# Shaping a minibinder against a Geoglobus TOPRIM protein

Our target is a TOPRIM domain-containing protein from Geoglobus, possibly just one domain of the full protein. The site is mostly helical, with a hydrophobic patch bordered by charged side chains.

Here is the target: MIGLREFEKLLRLIEELRIESESGAVILVEGRKDTIALRKLGVRGEIIETSTTSNHSIFDAVGERKVVIFTDWDNKGKKLKTRLSELFRNADTGIWDGVSAITGRYIHSVEELPDFIESLYIHHRKRM

And here is our starting minibinder, 64 residues long: MLTASEAKAKAYEIFDRAKGGSAEELREAIRQSEDLQRQFPDDPRFQIAVMSKILKLRELLAEQ

Predicted complex (target, then binder):
């Protein structure tokens, strides 16, 4: 189980994602289940589901706005992150890097984050 | 009496006002957010949402 320090870092990373979204960044995810998960986590800005949107349409929708890549961190998600980073060379991947480093031994998808975070909170509140 | 939904909205407002502020504004936002947490001790979703903001406020304060 992730320790309290890593859990707190995970929460700060999710808050950074919310701040980026509120500031107008466009978040790129794989599909609808990821969007639903991020909405549960309080992310309110624009999310583009790349599995159902062509690269041309993504470029048109994004325009000059900042891009944050938040794909899954399984093999497929890592490959998608790499491809999207090549298309959007200024895209932020730092939040993805931090979240995957903390969670990657336990979960592999954005969809899993809300329940995982809640289970971590319940585990650690016994110690707080 | 504040509902959990109203308290969550208030916590977001407190955070948004303070995140670009002075050290004193950040400390006050932390105190207000902790007061909201005490009102809903058995609501994990509320606690997580506010805890995330308090942790970020503390990080911003440390950067002052």

Binder helix 3 makes most of the initial contacts, covering the target's Leu11, Ile117 and Tyr121 and pairing charges with its Arg12, Glu15 and Glu16. Helix 1 reaches the target's Ile19 and Arg44.

Every structure here is computed, and the effect of each substitution is inferred from those models, not measured. We compare each design with the parent sequence, meaning the best one so far.

## The middle of helix 3 and its neighbors on helix 1

We begin with leucine in place of the binder's Met51, and predicted affinity for the target is higher. Methionine lies against the target's Leu11 and Tyr121, while leucine keeps Leu11 and meets Met128 instead. Leucine is just as hydrophobic but less flexible, which may let it settle into this patch at lower cost. We carry it forward.

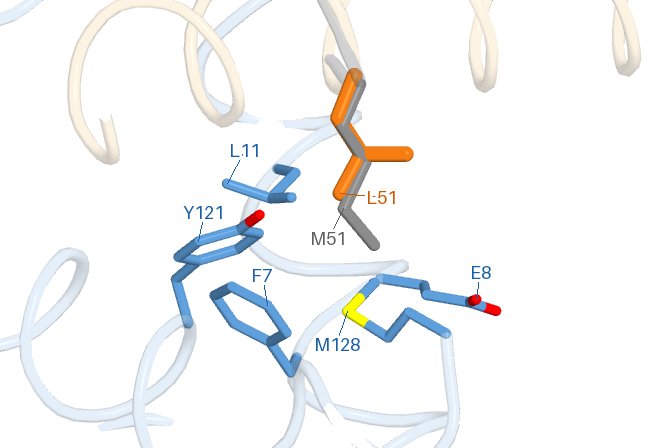
Leucine in place of Met51 near the target's Leu11, Tyr121 and Met128, with the old side chain gray, the new one orange and target residues blue. Each close-up shows one of several predicted models, with close polar atoms joined by dashes; some don't hold up in repeat predictions, and the text doesn't count them.

When you put in tyrosine in place of Phe15 together with isoleucine in place of Leu55, predicted affinity falls sharply. The binder's new tyrosine only grazes the target's Ile19, where phenylalanine sat firmly. Isoleucine still touches the target's Glu8, Leu11 and Arg12. Elsewhere, binder Tyr12 leaves target Arg44, and binder Lys56 loses its salt bridge to target Glu16. The added hydroxyl or the altered branching could be responsible, and we keep neither.

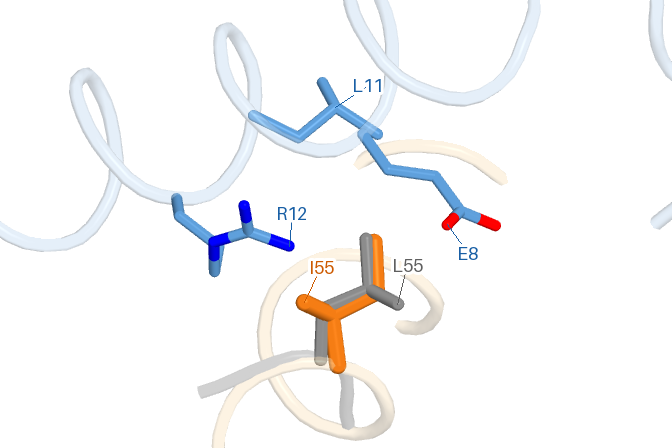
Isoleucine in place of Leu55, with the target's Glu8, Leu11 and Arg12.

Next come phenylalanine in place of Tyr12 and valine in place of Ser52, and computed affinity shows a steep decline from the parent sequence. Before, the binder's tyrosine rested on target Arg44, and its serine brushed target Leu11 and Glu15. Now the model cannot place the binder reliably. Valine may crowd a close approach, but the missing tyrosine hydroxyl could matter too.

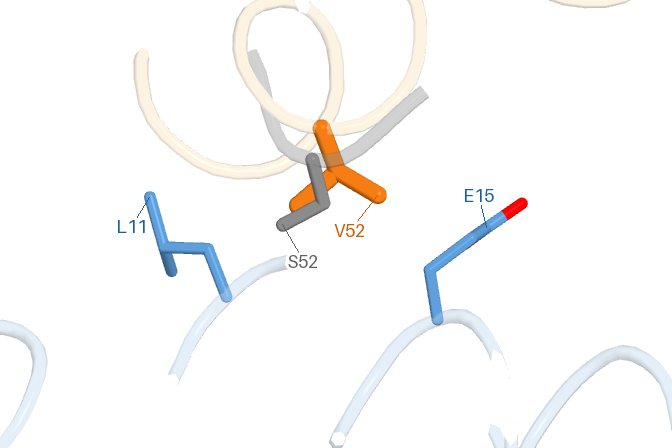
Valine in place of Ser52, with the target's Leu11 and Glu15.

The design with valine in place of Leu51 has far lower predicted affinity. Leucine's contacts with the target's Leu11 and Met128 give way to an uncertain binding position. Valine is shorter than both leucine and methionine and less at home in a helix, so being hydrophobic is apparently not enough here.

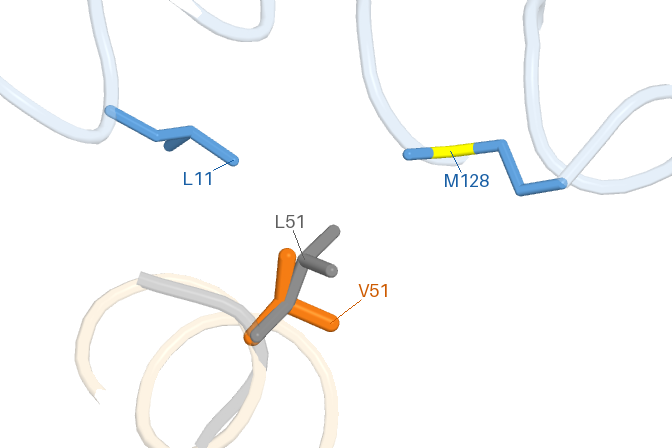
Valine in place of Leu51, laid onto the earlier design's pose, with the target's Leu11 and Met128.

Put aspartate in place of Ser52, and expected affinity drops a long way. Serine lightly touches the target's Leu11 and Glu15, whereas with aspartate no dependable arrangement emerges. A larger, negative side chain probably sits badly between a hydrophobic residue and another acid. Leucine at 51 remains our only retained substitution.

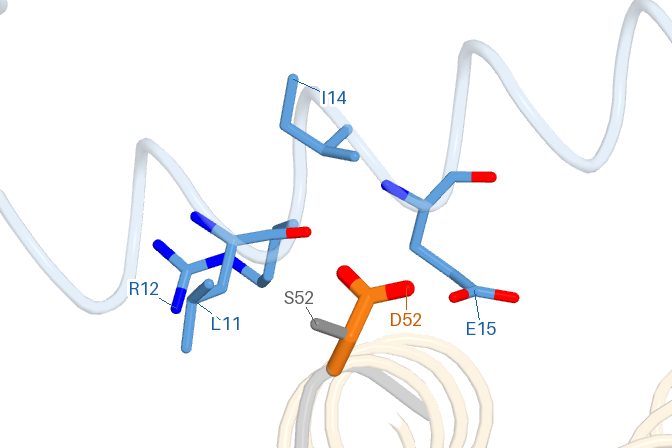
Aspartate in place of Ser52, laid onto the earlier design's pose, with the target's Leu11, Arg12, Ile14 and Glu15.

With tryptophan in place of the binder's Tyr12, we get a predicted improvement over the parent sequence. Tyrosine leans on the target's Arg44, while tryptophan lies across its Arg18, Ile19 and Glu22. The broader ring plausibly covers more nonpolar surface, including the carbon stems of those charged residues. This becomes the parent sequence.

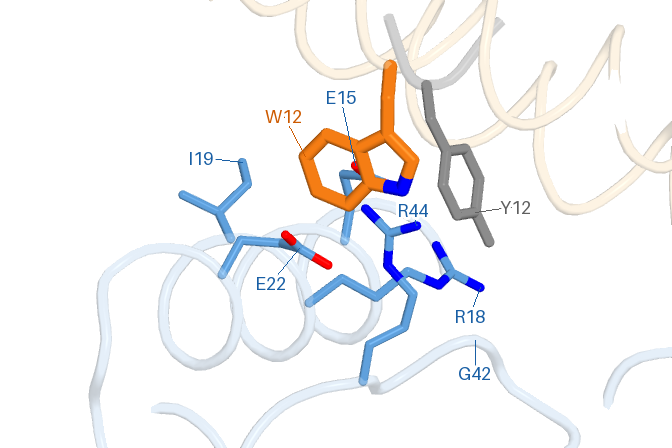
Tryptophan in place of Tyr12, with the target's Arg18, Ile19, Glu22 and Arg44.

## Around the target's Glu15 and out along helix 1

For serine in place of the binder's Lys53, modelled affinity is lower. Lysine lies along the target's Glu15 and forms a salt bridge with it, despite the like charge of target Arg18 nearby. Serine offers Glu15 only a hydrogen bond, which seems an inadequate replacement. Binder Trp12 also trades target Glu22 for Gly42 and Arg44. Lysine stays.

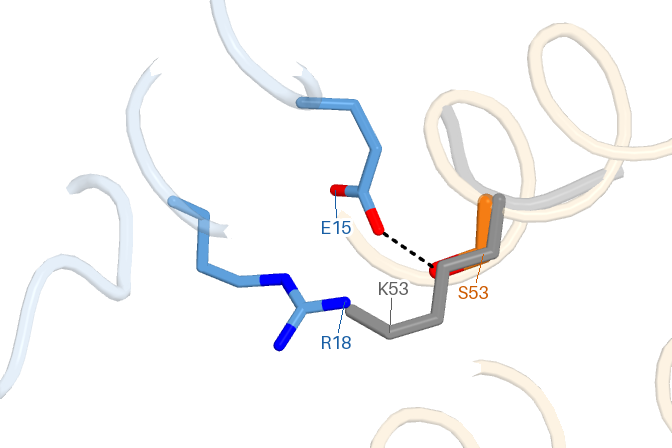
Serine in place of Lys53, with the target's Glu15 and Arg18.

When you put alanine in place of the binder's Lys8, predicted affinity holds. Neither side chain on this part of helix 1 touches the target consistently, so there is presumably little to gain or lose. The parent sequence is unchanged.

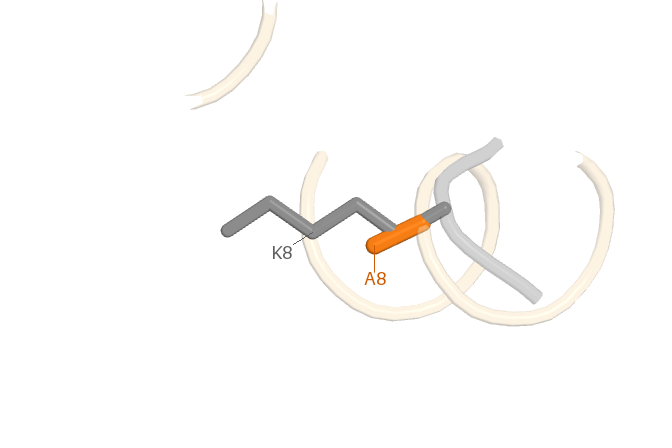
Alanine in place of Lys8, with no target residue close enough to be drawn.

Leucine in place of Ser52 brings a large decline in computed affinity. Serine in the current parent sequence nestles against the target's Leu11 and Glu15, and leucine adds Ile14 to these. But two salt bridges disappear, from binder Lys56 to target Glu16 and from binder Glu59 to target Arg12. The bulk may wedge the helices apart, and a need for something small would also fit the valine and aspartate designs. We keep serine.

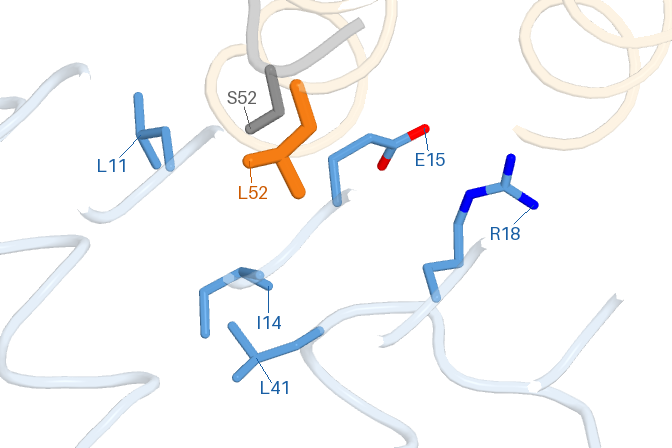
Leucine in place of Ser52, with the target's Leu11, Ile14 and Glu15.

The design with arginine in place of Lys53 is far lower in predicted affinity. Like lysine, arginine lies against the target's Glu15, forms the salt bridge and sits near Arg18. The contacts do not explain the difference, but preserving a charge clearly gives no guarantee. We set this design aside.

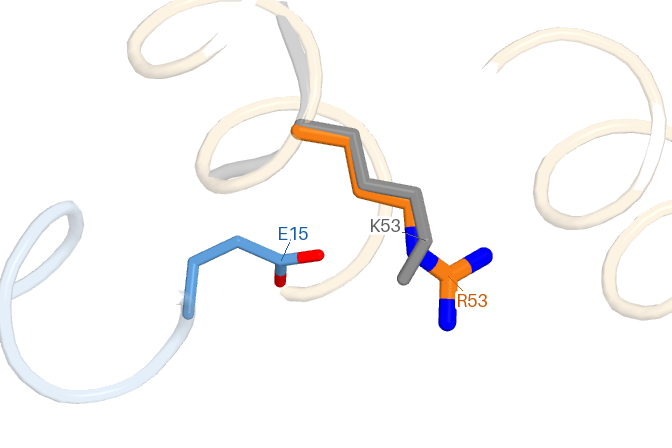
Arginine in place of Lys53, with the target's Glu15.

Now put glutamate in place of Ala9 and arginine in place of Lys19, both on binder helix 1, and expected affinity rises. Neither original residue has a stable contact. Glutamate now forms a salt bridge with the target's Arg44, and arginine just reaches the target's Ile19 and Ser23. The new charge pair is an appealing explanation, though we cannot separate the two contributions. Both join the parent sequence.

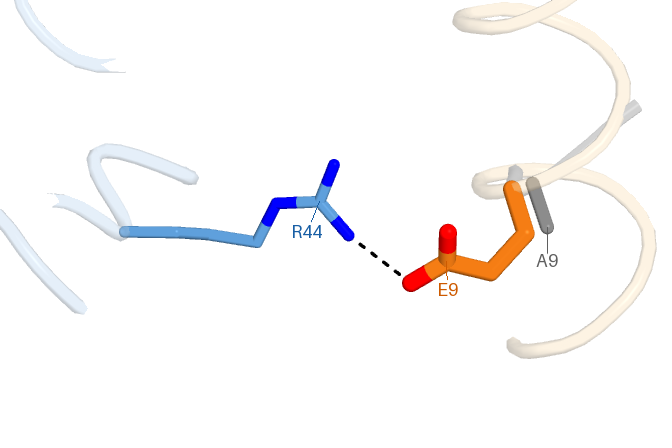
Glutamate in place of Ala9, with the target's Arg44.

On this new background, serine in place of Lys53 gives a steep predicted decline. Again, a salt bridge and side-chain packing against the target's Glu15 shrink to a hydrogen bond. The additions on helix 1 apparently do not compensate.

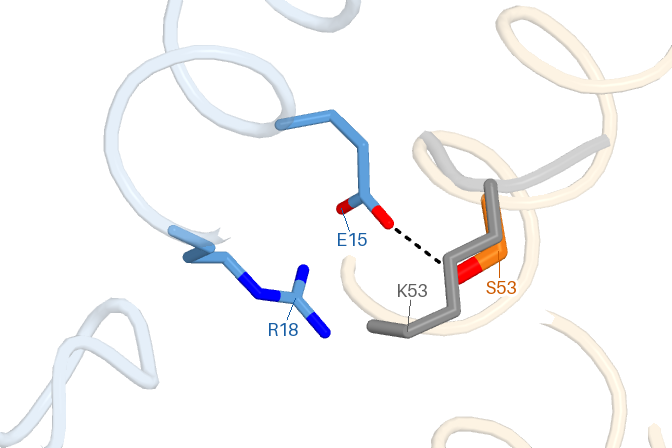
Serine in place of Lys53, with the target's Glu15 and Arg18.

Combine arginine in place of Lys10 with serine in place of Lys53, and modelled affinity is far below that of the parent sequence. Binder position 10 has no lasting target contact with either residue, while serine again trades the salt bridge to target Glu15 for a hydrogen bond. Serine alone produces a large drop, so it is the likely cause. Neither substitution is retained.

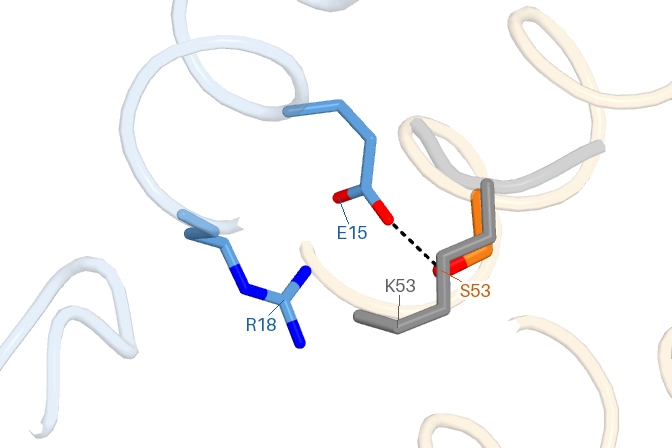
Serine in place of Lys53, shown beside the target's Glu15 and Arg18.

## Along the length of helix 3

When you put phenylalanine in place of the binder's Leu55, predicted affinity stays about the same. The ring touches the same target residues, Glu8, Leu11 and Arg12. Meanwhile, binder Leu51 loses contact with target Leu11, and binder Lys56 with target Glu15. Whatever the larger side chain gains may be offset by its neighbors' losses, and leucine stays.

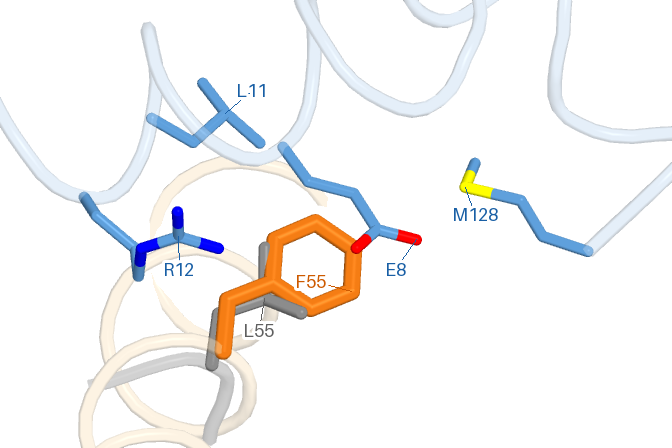
Phenylalanine in place of Leu55, with the target's Glu8, Leu11, Arg12 and Met128.

Alanine in place of Lys53 means a major decline in computed affinity. Lysine's packing and salt bridge with the target's Glu15 are gone, and the model finds no convincing placement for the binder. Alanine cannot even offer serine's hydrogen bond. Since arginine also fares poorly, the position seems to need lysine's particular shape as well as its charge.

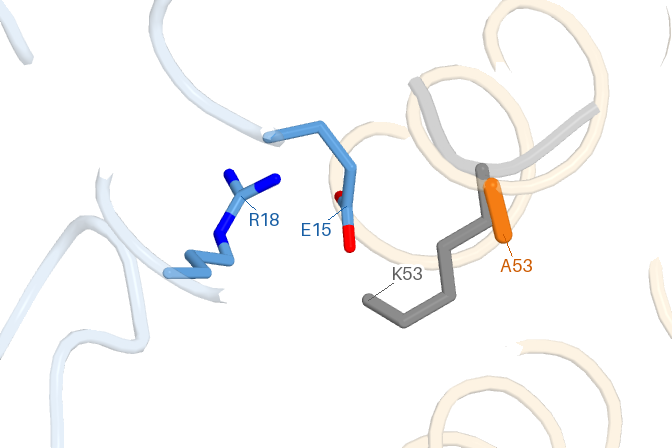
Alanine in place of Lys53, laid onto the earlier design's pose, with the target's Glu15 and Arg18.

With glutamine in place of the binder's Arg45, predicted affinity is much lower. Arginine only skims the target's Lys40 and Glu118. With glutamine the binder shifts, bringing this residue faintly against target Arg127, and binder Ser52 loses target Glu15. The positive charge may help orient helix 3, although such light contacts explain little. Arginine stays.

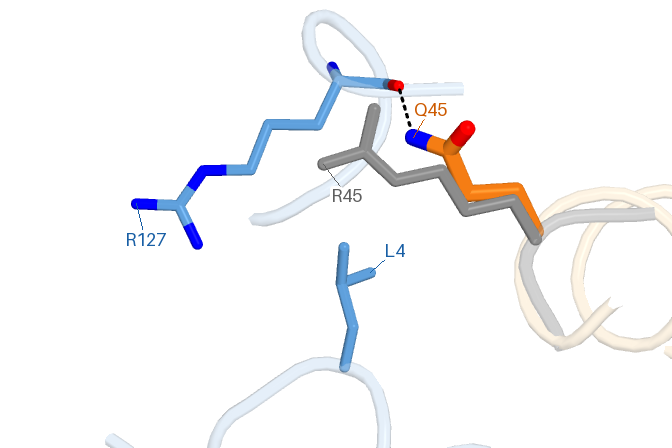
Glutamine in place of Arg45, with the old binder laid onto the new pose and the target's Leu4 and Arg127 drawn.

## The whole interface

The best design overall carries four substitutions: glutamate in place of Ala9, tryptophan in place of Tyr12, arginine in place of Lys19 and leucine in place of Met51. Its predicted affinity is far above that of the starting binder, and its interface is modelled with confidence.

Here is its sequence: MLTASEAKEKAWEIFDRARGGSAEELREAIRQSEDLQRQFPDDPRFQIAVLSKILKLRELLAEQ

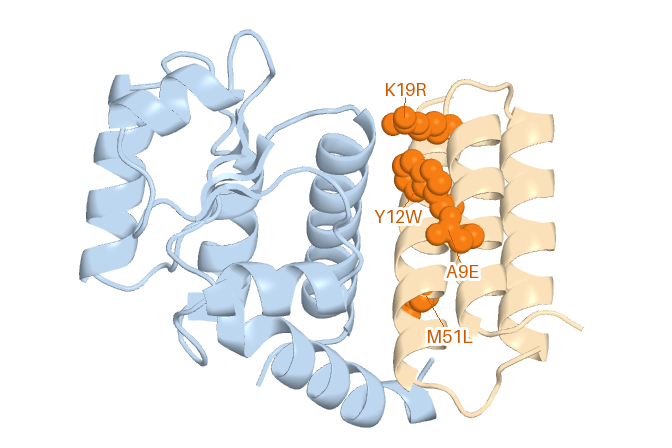
The whole final complex, with the target pale blue, the binder pale orange and the side chains that differ from the start as orange spheres.

So what does this target want? The predictions favor a hydrophobic core on binder helix 3. Pro44, Gln47 and Ile48, which we never vary, gather around the target's Tyr121. Binder position 51 does best with leucine, which in this complex touches target Leu11, Tyr121 and Met128. Position 55 accepts leucine or phenylalanine, and position 52 favors a small serine close against target Leu11 and Glu15.

Beside that core, the predictions favor complementary charges: binder Lys53 with target Glu15, binder Lys56 with target Glu16, and binder Glu59 with target Arg12. On helix 1, they favor tryptophan at 12 and retain phenylalanine at 15, both over the target's Ile19. They also favor binder Glu9, which bridges to target Arg44, though its benefit is seen only together with binder Arg19.

The models argue against valine at binder position 51, bulk or negative charge at 52, glutamine at 45, and the pairing of tyrosine at 15 with isoleucine at 55. At 53, they favor lysine over every alternative we try, even arginine.